User: The target is a VOC domain-containing protein: MAPVARVRSVVLDCPEPLELARFYAQIAGGTPEEEDPDWVVLQIPGGPRLAFQRVTGLTPSEWPRSDRNAQQFHLDFDAGPTWEELDAAHEKVLALGARPLDLEDREKKDFQVYADPAGHPFCLCRIEHP

The starting design is a 75-residue minibinder: SERLELIRDLTANFARWMAESGDNLRENRYYYVAAELIYERLVAGLDTSDPEQAEVKAAFTRVKDELRANVERLQ

A model of the two together, with the target as the first chain:
């Protein structure tokens, strides 16, 4: 059966759309395009189209909590095949304002979890394989 | 330098996050773990005979040590 439609974008609710778009542009590329103060678009090169929708009074996700205000979706970013490369990305996302949420068990995991400036969880992933 | 500017930005961010987290043990612990990784990779090797590098190293180390003290106090 053929698909009914195509994915256009993933939309992130946030208090400051342009600022959050700039945050993701620094991580993954692209140029934020402000269509109006409440709606900003970022086409990540070779990746998804993101859109940022202004919401006042946003209550941030309480990840990893699953019973109240749980995350619904998050982005995974490939940070390179080595821990050295992921650690470099870690330094940069923290400098850009991401907060660490879970950095434990590196020997068992291939990712680390952060919150973006609006409180949405995202991962930096170590990709070993071709 | 680009490296010193990065460390200054990190220092400011960790200081702000620490202040916002108050007595939240989980947050202070993860900030401390993150700060320790940063210290080992970027800060420990700064040349303290250079006054600018010494100042940057001291400022970051102060925040990292305060995070550690918070974790010790809260657990």

Where do they meet?

Model: The binder's first two helices lie against a target helix carrying D87, E91, L94 and A95, and the stretch that follows it, from G97 to E104. The site mixes nonpolar surface with charged side chains. All structures and outcomes here are computed, and none rests on a binding measurement.

User: What happens with E to P at position 20 of the binder, together with V to K at position 33?

Model: E20 forms a salt bridge with target R99, and V33 rests against target L103. The mutant scores far above the start and becomes the best design so far. P20 makes no lasting contact, while K33 stays against L103, hydrogen-bonds to its backbone and pairs with target E104. That charge pair may help, but neither edit is tested alone.

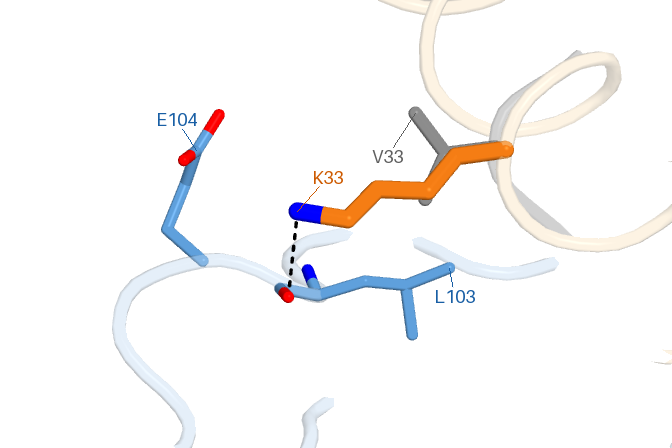
V to K at position 33 is shown with target L103 and E104, the old side chain in gray, the new in orange and target residues in blue. Throughout, dashed lines are the polar contacts of just the one model drawn; only those that persist from model to model count as bonds in the text.

User: Building on that, what about L to S at position 6?

Model: L6 now leans on target E91. This mutant scores below the best design so far. Serine only grazes target A95, and is probably too small and polar to replace leucine's packing.

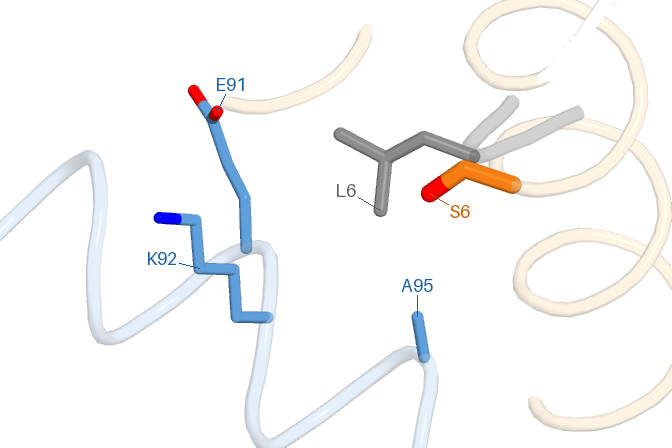
L to S at position 6 is shown with target E91, K92 and A95.

User: And R to H at position 41?

Model: R41 lies against target D87 and E91, forming a salt bridge with the latter. The mutant scores far below the best design so far. Histidine still touches D87 and hydrogen-bonds to E91, but the salt bridge is gone. This acidic patch seems to prefer a long, positive side chain.

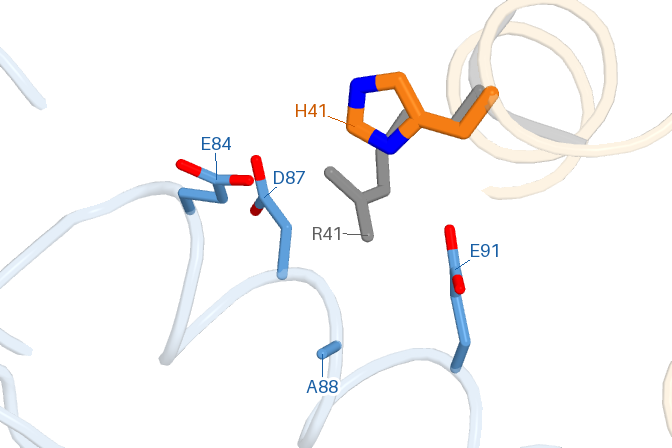
R to H at position 41 appears with target E84, D87, A88 and E91.

User: How about N to S at position 13 with Y to R at position 30?

Model: N13 hydrogen-bonds to the backbone of target L94 and A95. Y30 spans target P100 through E104, hydrogen-bonding to D102 and E104. The pair scores far below the best design so far. No reliable bound arrangement emerges, and either edit could be responsible.

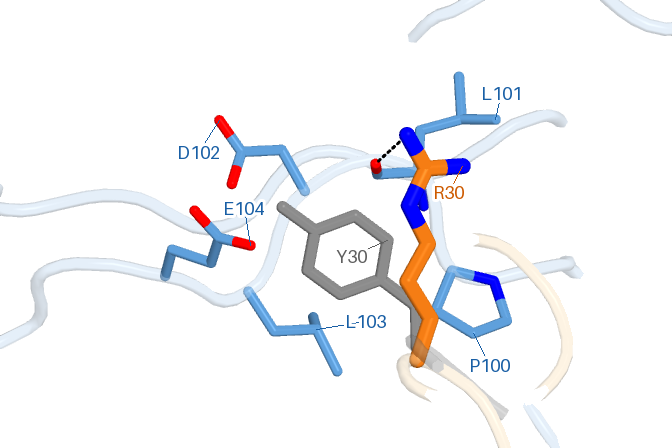
Y to R at position 30 is shown beside target P100 through E104.

User: What does A to I at position 34 do?

Model: A34 lightly brushes target H90, L94, P100 and L103. Isoleucine scores far below the best design so far. It presses against P100 and L103, but binder L6, W17 and R26 each lose a contact, although W17 gains P100. The extra bulk probably shifts the binder's seating.

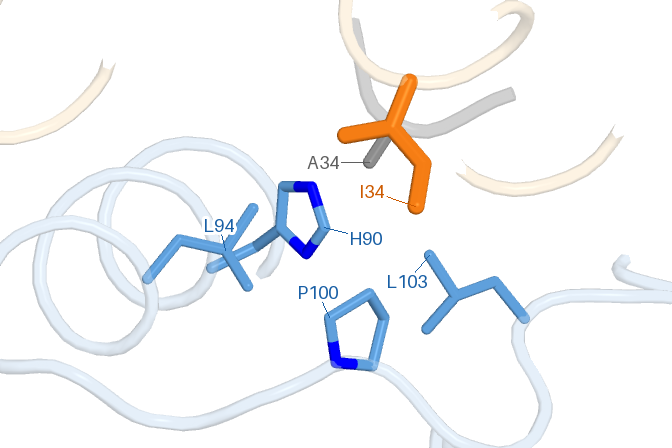
A to I at position 34 is shown among target H90, L94, P100 and L103.

User: What about N to L at position 13 plus R to Y at position 41?

Model: N13 holds the target backbone at L94 and A95, and R41 pairs with target E91. This mutant scores far below the best design so far, and its placement is uncertain. Leucine's side chain cannot hydrogen-bond and tyrosine is uncharged, so either loss may matter.

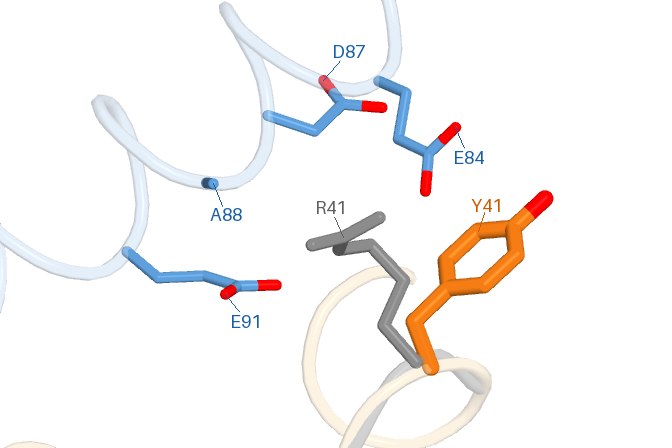
R to Y at position 41 is laid onto the earlier design's pose, with target E84, D87, A88 and E91.

User: And L to Y at position 42?

Model: L42 sits against target E91. With tyrosine, the design scores far below the best design so far. There is no dependable model of the complex, so contacts cannot explain the drop.

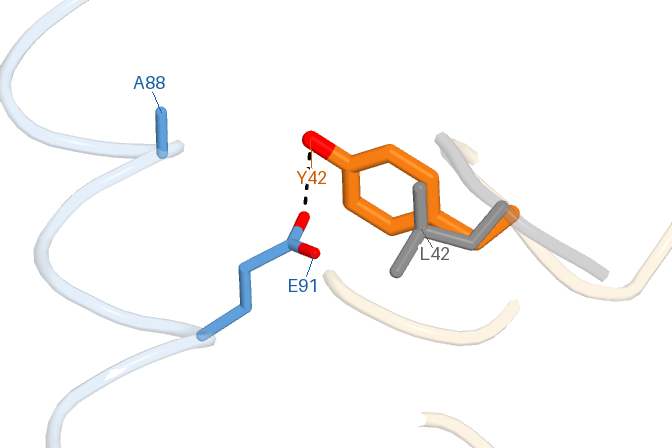
L to Y at position 42 appears with target A88 and E91.

User: How does Y to R at position 31 fare?

Model: Y31 hydrogen-bonds to target R99 and lies against both R99 and P100. The mutant scores far below the best design so far, with no trustworthy docked position. Arginine removes the ring and may also repel R99.

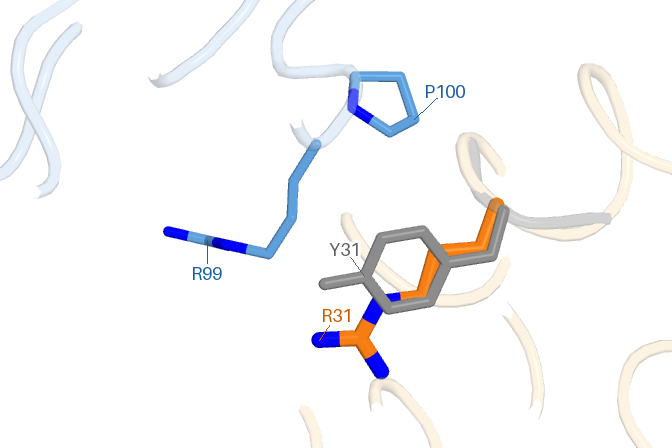
Y to R at position 31 is laid onto the earlier design's pose, with target R99 and P100.

User: What about L to F at position 42?

Model: This again replaces the leucine touching target E91. It scores far below the best design so far and cannot be placed reliably. Since tyrosine behaves alike, the bulky, rigid ring is a likelier cause than tyrosine's hydroxyl.

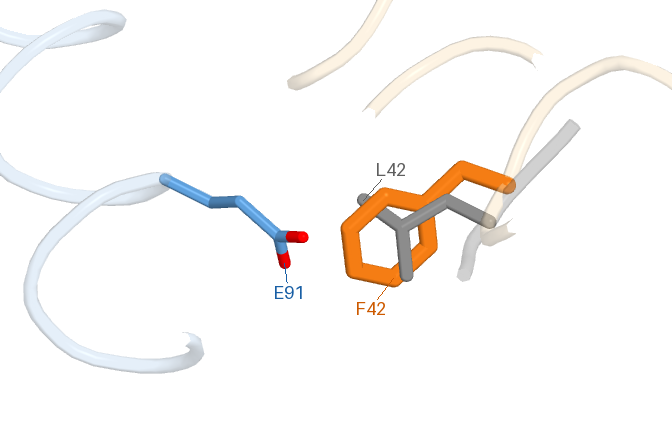
L to F at position 42 is shown beside target E91.

User: And Y to I at position 30?

Model: Y30 covers target P100 through E104, with hydrogen bonds to D102 and E104. The mutant scores above the best design so far, and the edit is carried forward. Isoleucine gives up those bonds and touches just P100, L101 and L103, suggesting that compact nonpolar packing suits this patch.

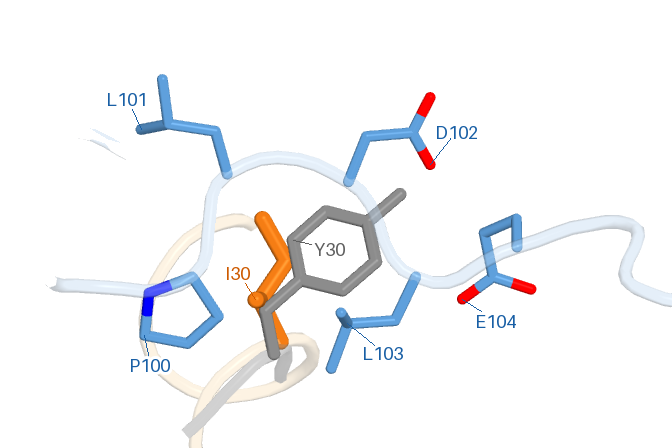
Y to I at position 30 appears with target P100 through E104.

User: What does K to R at position 33 do?

Model: K33 touches target L103 and forms a salt bridge with E104. Arginine scores about level with the best design so far, so lysine stays. R33 keeps the L103 contact, lacks the bridge and approaches the positive target R106. The bridge may therefore contribute little.

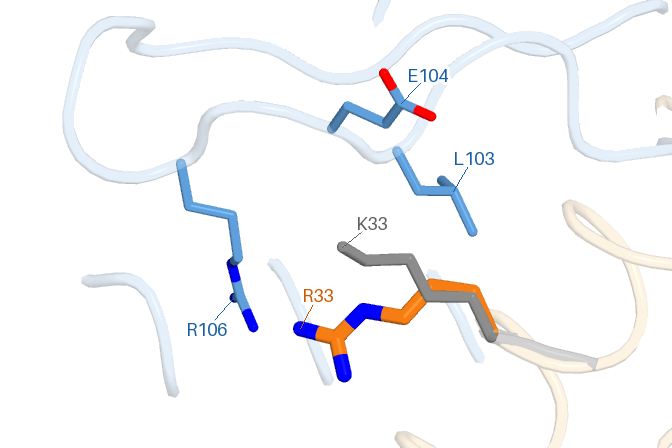
K to R at position 33 is shown with target L103, E104 and R106.

User: How about Y to V at position 31?

Model: Y31 hydrogen-bonds to target R99 and rests on P100. This mutant scores far below the best design so far. Valine hardly reaches P100, and binder K33 loses its contacts with target L103 and E104. Taken with the arginine mutant, this suggests a need for tyrosine's ring, its hydroxyl or both.

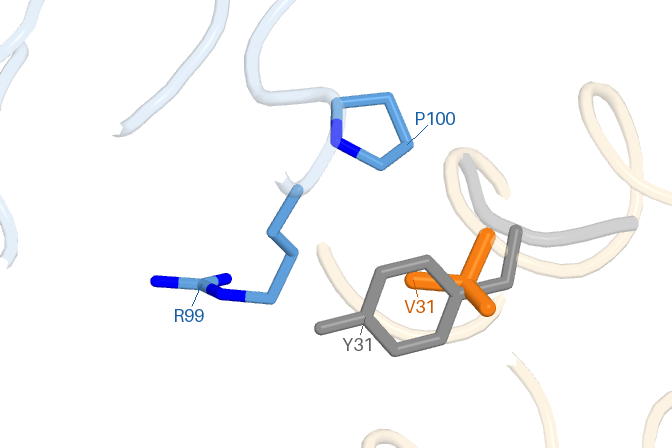
Y to V at position 31 appears beside target R99 and P100.

User: And D to N at position 9?

Model: D9 only skims target A95. The mutant scores about the same as the best design so far and is not kept. Asparagine makes the same faint contact, so charge seems unimportant here.

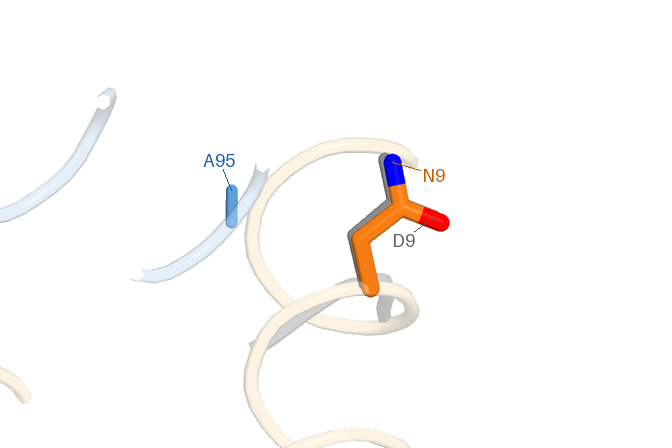
D to N at position 9 is shown near target A95.

User: What about I to E at position 30 with A to I at position 34?

Model: I30 touches target P100, L101 and L103, while A34 meets P100. Together the edits score far below the best design so far. E30 brings a negative charge near target E104, I34 presses on P100 and L103, and binder W17 and K33 lose contacts. I34 alone hurts an earlier design, so any added cost from repulsion is plausible but unproven.

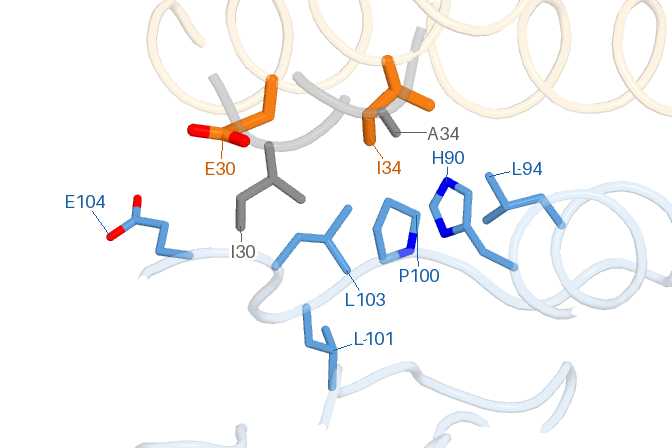
I to E at position 30 and A to I at position 34 appear with target H90, L94, P100, L101, L103 and E104.

User: How does L to A at position 10 fare?

Model: L10 lies against target L94 and A95. The mutant scores above the best design so far and takes its place. Alanine scarcely reaches A95, but binder L6 gains target K92 and A95, and binder F14 gains L94, while R41 loses its packing against target E91. A smaller side chain may let its neighbors settle closer.

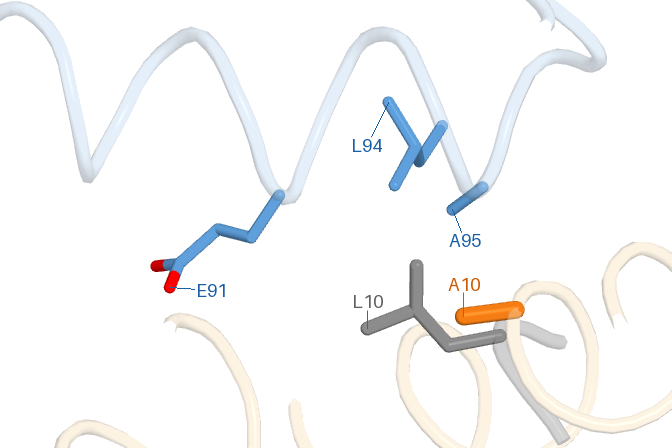
L to A at position 10 is shown with target E91, L94 and A95.

User: And W to L at position 17?

Model: W17 spreads over target L94 and G97 through P100. Leucine scores roughly even with the best design so far, so tryptophan stays. L17 touches only target R99, and binder Y31 loses its hydrogen bond there. Binder N13 gains target G97 and trades its backbone bond with A95 for one with A98, which may compensate.

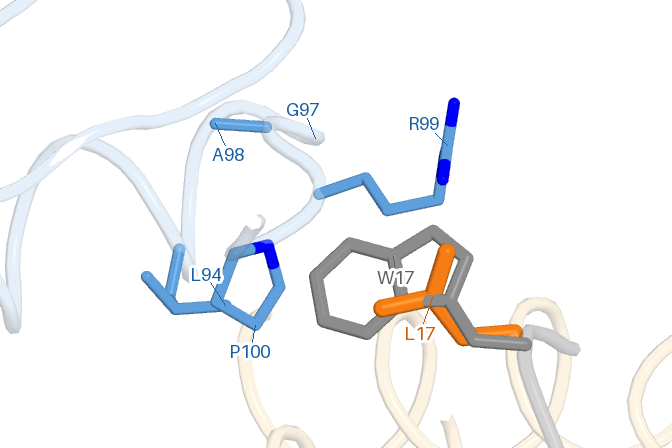
W to L at position 17 appears with target L94 and G97 through P100.

User: Which design is best overall?

Model: It combines L to A at position 10, E to P at position 20, Y to I at position 30 and V to K at position 33. It scores far above the start, and its interface is predicted with confidence.

Its sequence is: SERLELIRDATANFARWMAPSGDNLRENRIYYKAAELIYERLVAGLDTSDPEQAEVKAAFTRVKDELRANVERLQ

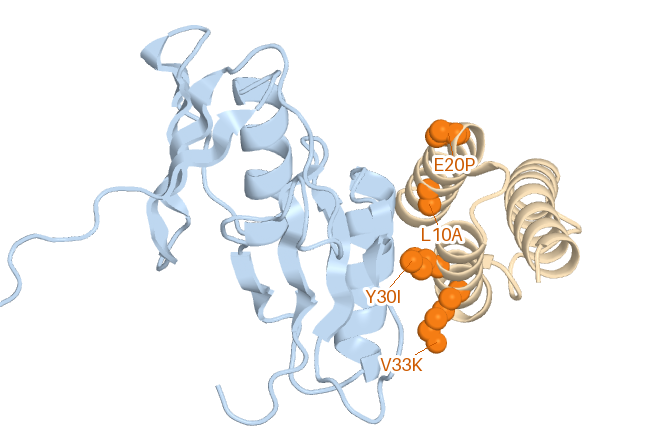
The whole complex is shown with the target pale blue, the binder pale orange and side chains that differ from the start as orange spheres.

User: What does this target want from a binder?

Model: On the binder's second helix, the predictions favor a compact nonpolar residue at position 30 against target P100, L101 and L103, tyrosine at 31 beside target R99, and arginine at 41 paired with target E91. They also favor a small alanine at 34 and leucine at 42, with either lysine or arginine at 33.

On the first helix, they favor leucine at 6 and alanine at 10. Binder N13 hydrogen-bonds to the target backbone, though it is never edited alone, while position 9 tolerates asparagine and 17 tolerates leucine.

The predictions argue against serine at 6, arginine or valine at 31, added bulk at 34, histidine at 41 and aromatic rings at 42.